The target is a YodC family protein from Gammaproteobacteria.

Target sequence: MSVKFKDGTVVKLKSGGPDMTVNSYSSAYDLYLCRWFVSGEIKDEPFKEAELEEVSRKEVSLSVNQSLADY

Starting minibinder sequence: SNYYYIPEEIIKEMKELEKIIKEKLKNYEAAISIRYKDGYFIIGFADKKNNLQGFVEAKSKYPQIFEFYNEGEVLRFKNFKELKKAFLKWIKEQ

All structures and outcomes here are computed predictions, judged at the binding interface, rather than measurements.

The first variant changes binder Gln64 to Ile and Glu73 to Lys. Owing to these mutations, the complex is predicted to strengthen. Loop position 64 has no steady target contact either way. On strand 5, Glu73 only grazes target Gly8, whereas Lys73 forms a backbone-to-backbone hydrogen bond with it. Any benefit from the lysine may therefore lie in how the strand sits, though neither mutation is tested alone. This variant becomes the parent, the design on which further mutations are made.

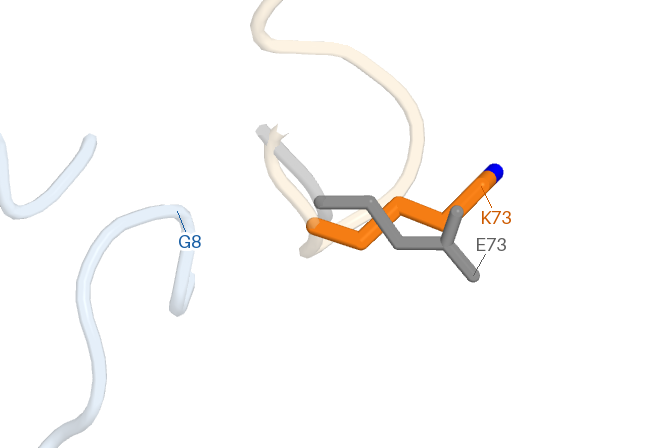
Glu73 to Lys beside target Gly8, with the old side chain gray, the new one orange and the target's residues blue. Here and below, any dashes link polar atoms that lie close in one sampled model; the text counts only contacts that most of the models share.

Bearing Ala46 to Leu and Arg76 to His, the binder is predicted to bind far less strongly. In the parent, Ala46 on strand 2 rests against target Phe37, and Arg76 on strand 5 forms a salt bridge with target Asp7. The variant cannot be placed reliably, but a shorter, mostly neutral histidine would probably replace that bridge poorly. The parent stays.

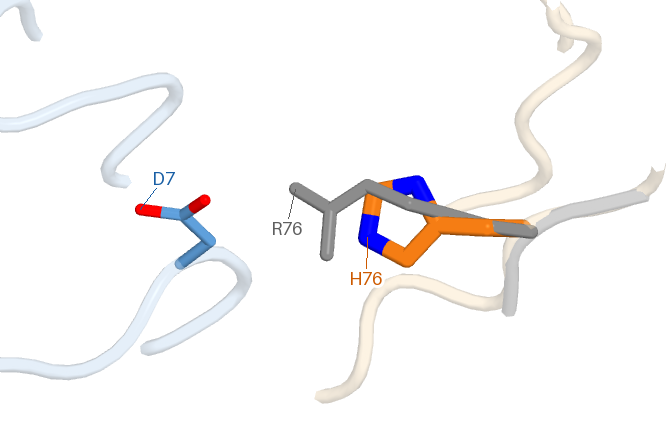
Arg76 to His near target Asp7, with the variant laid onto the parent's pose.

Next, binder Asn50 to His and Glu57 to Trp, versus the parent: the variant is expected to bind far more weakly. Loop residue Asn50 has no lasting contact, but Glu57 on strand 3 hydrogen-bonds to target Asn23 and pairs with target Arg35. Losing that carboxylate is a plausible cause, although no dependable pose confirms it. Both mutations are dropped.

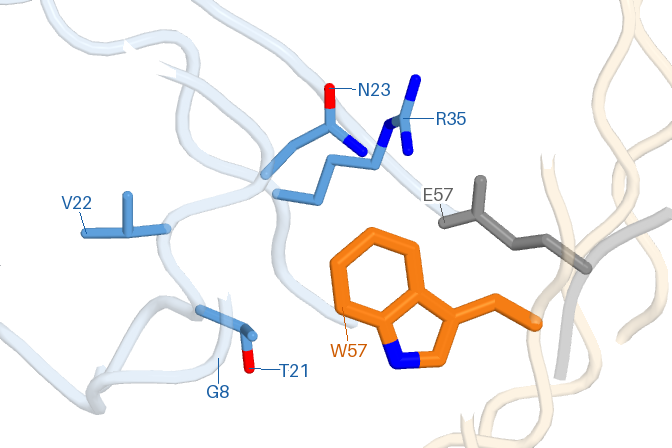
Glu57 to Trp among target Thr21, Asn23 and Arg35.

With Ile42 to Glu and Ala46 to Met in place on binder strand 2, the modelled target is engaged far worse than by the parent. Glu42 still lies against target Arg35 and Ile42, and adds a salt bridge to that arginine. Met46 keeps the contact with target Phe37, and binder Tyr40 gains one with target Arg35. These contacts do not explain the loss, and the variant is set aside.

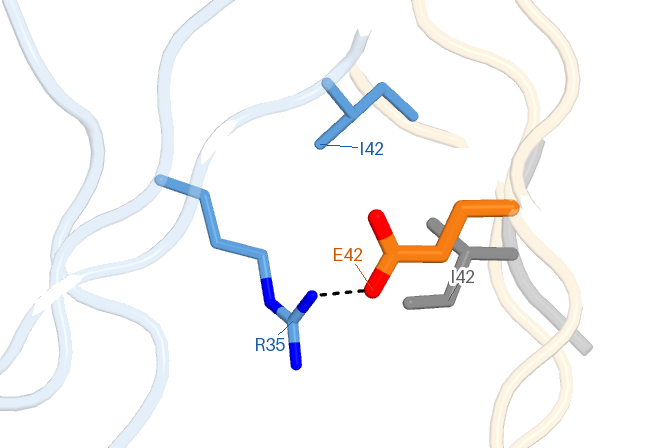
Binder Ile42 to Glu beside target Arg35 and Ile42.

What binder Arg35 to Gln, Ala46 to Leu and Asn51 to Phe produce is much weaker predicted binding. The parent's Arg35, on strand 1, pairs with target Asp44, its Ala46 meets target Phe37, and its Asn51 on strand 3 brushes target Asp19. Neutral glutamine cannot keep the salt bridge, but with three mutations and no trustworthy pose, the cause remains open. The parent is retained.

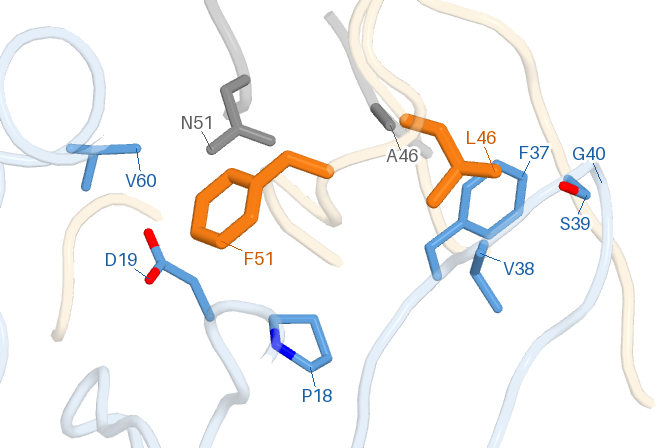
Asn51 to Phe and Ala46 to Leu near target Asp19 and Phe37, overlaid on the parent's pose.

If Ala46 to Ile and Gln53 to Met are introduced into the binder, the predicted verdict is severe impairment. Gln53, on strand 3, hydrogen-bonds to the backbone of target Asp19 and Phe37 and leans on target Trp36. Methionine has similar reach but lacks the amide for those bonds. That loss may matter, as may a branched side chain beside target Phe37, but the variant's placement is uncertain. Neither mutation is kept.

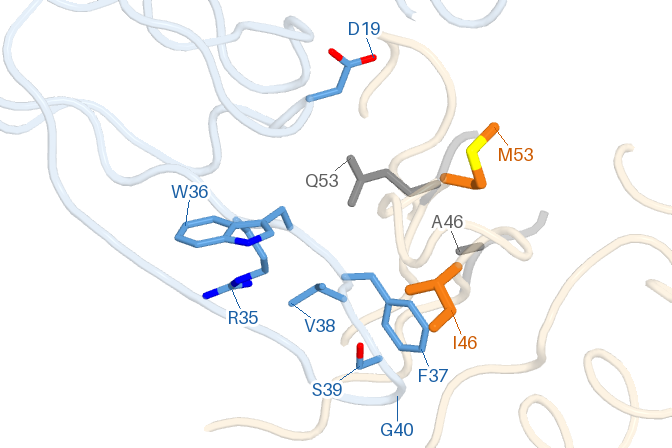
Gln53 to Met and Ala46 to Ile near target Asp19, Trp36 and Phe37, overlaid on the parent's pose.

Owing to binder Phe45 to Trp and Gly72 to Ile, the modelled complex weakens greatly. In the parent, Phe45 on strand 2 skims target Phe37, and loop residue Gly72 skims target Gly8, Thr9, Val10 and Arg57. No reliable arrangement emerges for the variant. The added bulk might crowd the interface or strain the binder's fold, and the parent stays.

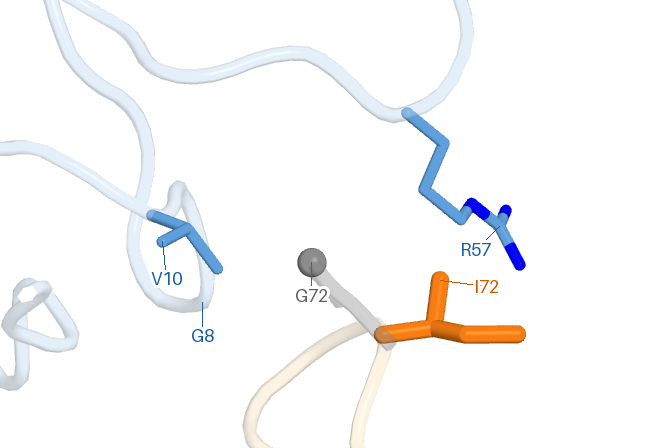
Gly72 to Ile near target Gly8, Val10 and Arg57.

Bearing Tyr40 to Glu and Phe41 to Val on strand 2, the binder is predicted to bind more strongly. Tyr40 hardly reaches target Arg35, whereas Glu40 forms a salt bridge with it. Position 41 has no steady contact before or after, and binder Ser33 loses its packing against target Ile42. The new charge pair is the likeliest explanation, though it is not isolated. This variant becomes the parent.

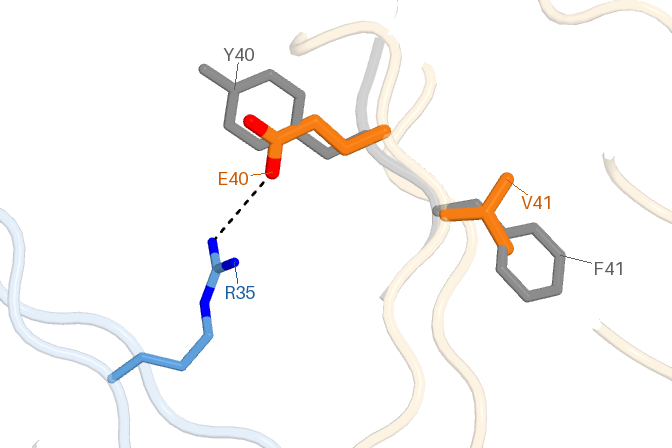
Tyr40 to Glu and Phe41 to Val with target Arg35, the old binder laid onto the new pose.

Now binder Phe55 to Ile and Glu57 to Ile, versus the parent: the variant is computed to bind far more weakly. From strand 3, Phe55 spans target Thr21, Arg35, Trp36 and Phe37, while Ile55 reaches only the arginine. Ile57 gives up the polar bonds to target Asn23 and Arg35, and binder Glu29, Ile42 and Lys59 also lose contacts. Hydrophobicity alone seems a poor substitute for a broad ring and a carboxylate. The variant is discarded.

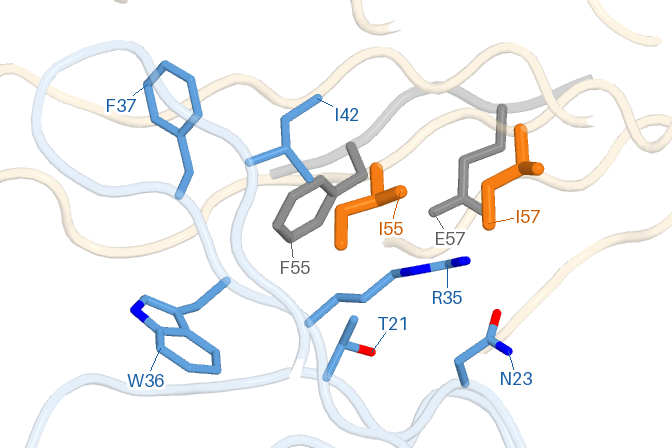
Phe55 to Ile and Glu57 to Ile facing target Thr21, Asn23, Arg35, Trp36 and Phe37.

With binder Glu57 to Ala, Tyr69 to Arg and Gly72 to Glu in place, the target is predicted to be engaged far worse. Ala57 loses the glutamate's contacts. Tyr69, on strand 4, lies across target Gly8, Thr21 and Asn23, whereas Arg69 bonds with target Asp7, Val22 and Asn23. Glu72 grazes target residues 59 to 61. The pose shifts, and the bond from binder Lys73 to target Gly8 is among the losses, which the new contacts apparently cannot repay. The parent stands.

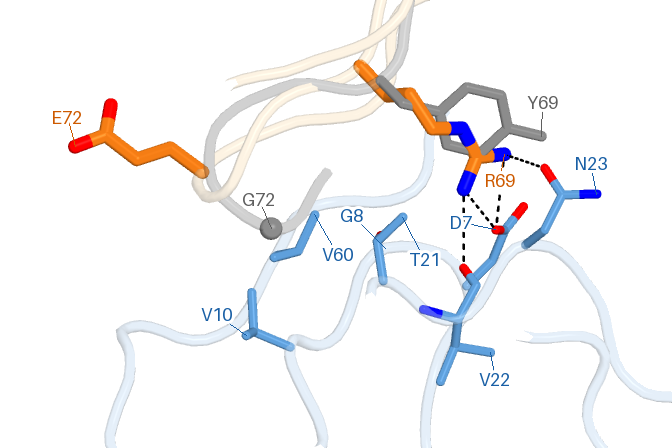
Tyr69 to Arg and Gly72 to Glu with target Asp7, Gly8, Val22, Asn23 and Val60.

What binder Phe45 to Leu and Lys78 to Pro produce is essentially unaltered predicted binding. Position 45 only brushes target Phe37 with either side chain. Loop residue Lys78 rests on target Tyr71 and proline does not, which suggests that this contact is dispensable. The parent is kept.

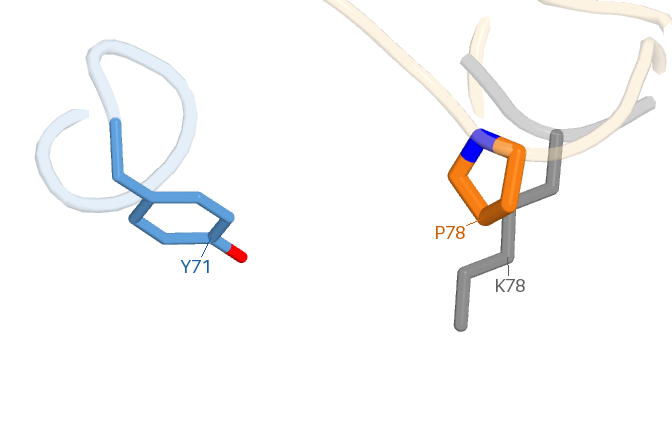
Lys78 to Pro near target Tyr71.

If Glu13 to Lys, Ala46 to Lys and Leu52 to Ser are introduced into the binder, the predicted verdict is improvement. Positions 13, on helix 1, and 52, on strand 3, have no steady target contact in either design. Lys46 preserves the packing against target Phe37 and adds a hydrogen bond to its backbone. A hydrocarbon stem with an amine tip suits both jobs, although the gain belongs to the three mutations together. All pass into the new parent.

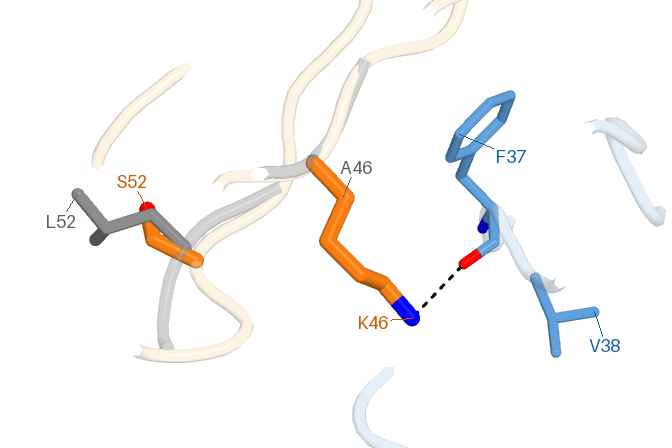
Ala46 to Lys and Leu52 to Ser with target Phe37 and Val38, the old binder laid onto the new pose.

With binder Lys46 to Met and Phe87 to Val, the modelled complex stays about as strong as before. Met46 still lies against target Phe37 but loses the backbone bond, and binder Tyr69 loses a hydrogen bond to target Asn23. Position 87, on helix 2, makes no steady contact either way. The lysine's bond therefore seems inessential, and position 46 appears to have room for a long, flexible side chain. The parent keeps Lys46 and Phe87.

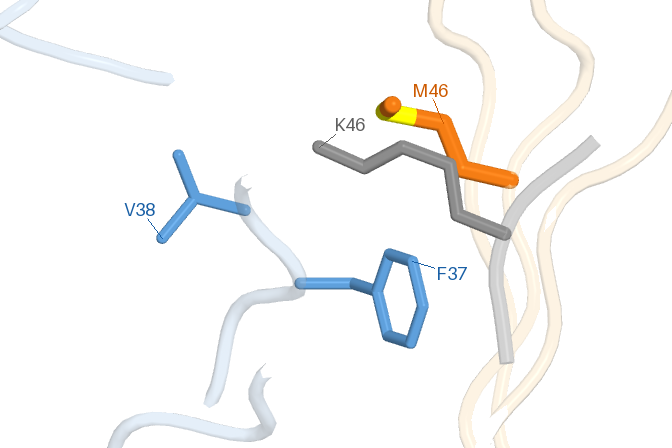
Lys46 to Met beside target Phe37 and Val38.

Bearing Ala30 to Gly and Ile42 to Gly, the binder is expected to bind far less strongly. Position 30, on strand 1, skims target Phe37 in both designs, but Gly42 gives up the packing against target Arg35 and Ile42. Binder Ala31 and Ser33 gain contacts, while binder Arg35, Lys46 and Phe55 lose some. Glycine probably leaves a hollow and may loosen both strands. Neither mutation is carried forward.

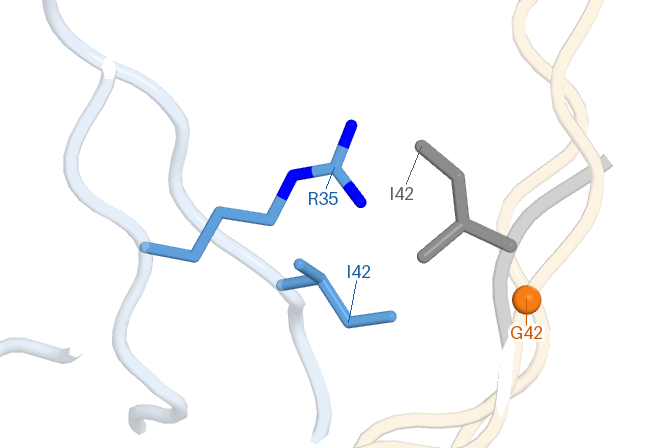
Binder Ile42 to Gly beside target Arg35 and Ile42.

Consider binder Gly44 to Pro, Gln53 to Asn and Arg76 to Ala versus the parent: the variant is predicted to bind far more weakly. It has no credible pose, so the reasons are conjecture. Proline may disrupt strand 2 where Gly44 grazes target Phe37 and Ile42, asparagine may fall short of the target backbone that Gln53 reaches, and alanine cannot pair with target Asp7. The parent remains.

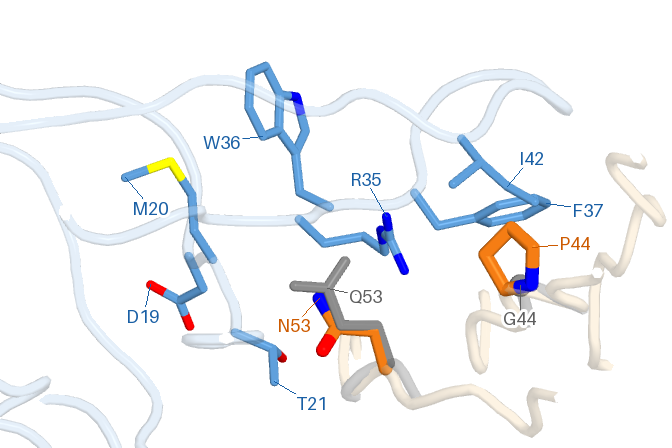
Gln53 to Asn and Gly44 to Pro near target Asp19, Trp36, Phe37 and Ile42, overlaid on the parent's pose.

With binder Arg35 to Leu, Lys59 to Tyr and Tyr69 to Thr in place, the modelled target is engaged far worse. Leu35 loses the salt bridge to target Asp44 and the bond to the backbone of target Ile42. Tyr59, on strand 3, preserves a hydrogen bond to target Asn23, but the small Thr69 scarcely reaches target Gly8 and Thr21. Binder Phe55 and Lys73 lose contacts too. Either position 35 or 69 could account for the decline, and the variant is dropped.

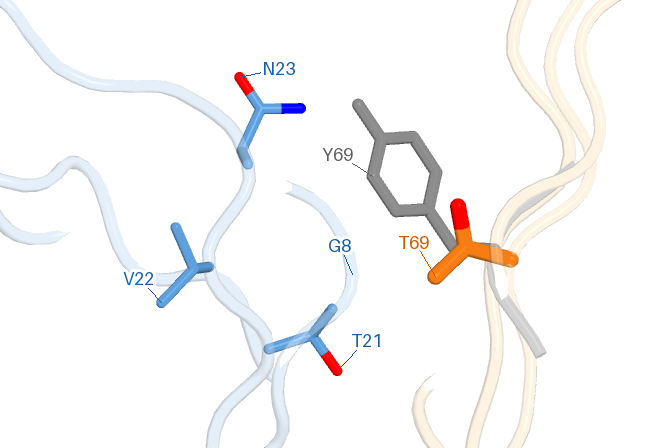
Tyr69 to Thr facing target Gly8, Thr21, Val22 and Asn23.

What binder Glu29 to Met and Tyr69 to Asn produce is much weaker computed binding. On strand 1, Met29 rests against target Phe37 as Glu29 does. Asn69, however, loses the tyrosine's packing and hydrogen bonds, while binder Lys59 and Lys73 lose their bonds to target Asn23 and Gly8, respectively. Every variant replacing Tyr69 loses that Gly8 bond, suggesting that the ring helps seat the neighboring strand. The parent stays.

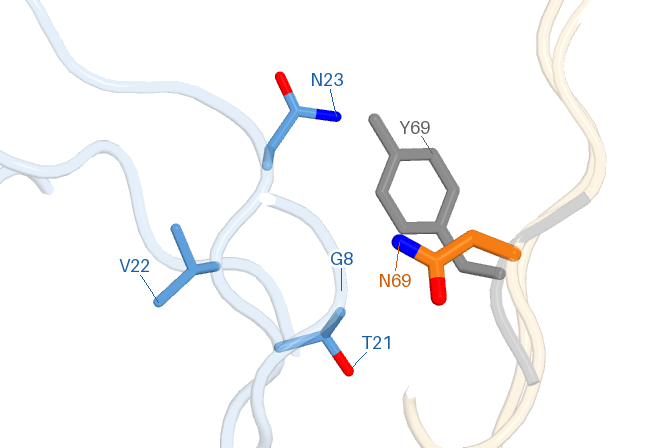
Tyr69 to Asn facing target Gly8, Thr21, Val22 and Asn23.

The best design overall carries Glu13 to Lys, Tyr40 to Glu, Phe41 to Val, Ala46 to Lys, Leu52 to Ser, Gln64 to Ile and Glu73 to Lys. It is predicted to bind far better than the starting design, with a confidently modelled interface.

Final sequence: SNYYYIPEEIIKKMKELEKIIKEKLKNYEAAISIRYKDGEVIIGFKDKKNNSQGFVEAKSKYPIIFEFYNEGKVLRFKNFKELKKAFLKWIKEQ

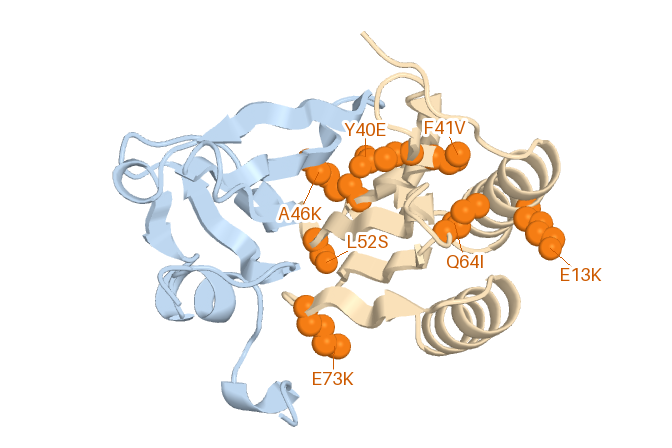
The final complex, with the target pale blue, the binder pale orange and side chains that differ from the start as orange spheres.

Against this target, the predictions favor a sheet that combines broad packing with well-placed polar groups. Binder Phe55 supplies a ring across target Thr21 and Arg35 through Phe37, binder Ile42 adds hydrophobic bulk beside it, and binder Tyr69 covers target Gly8 and Thr21 while bonding to target Asn23. Around target Phe37 sit binder Glu29, Ala31 and position 46, where lysine and methionine appear similarly acceptable. Binder Gln53 and the backbone of Lys73 fasten onto the target's backbone.

The favored charges are complementary: glutamates at binder positions 40 and 57 for target Arg35, and arginines at binder positions 35 and 76 for target Asp44 and Asp7, respectively. Because the mutations come in groups, each preference is an inference. Taken together, the predictions argue against removing the binder's rings at 55 and 69, placing glycine or glutamate at 42, replacing Gln53, or giving up those salt bridges.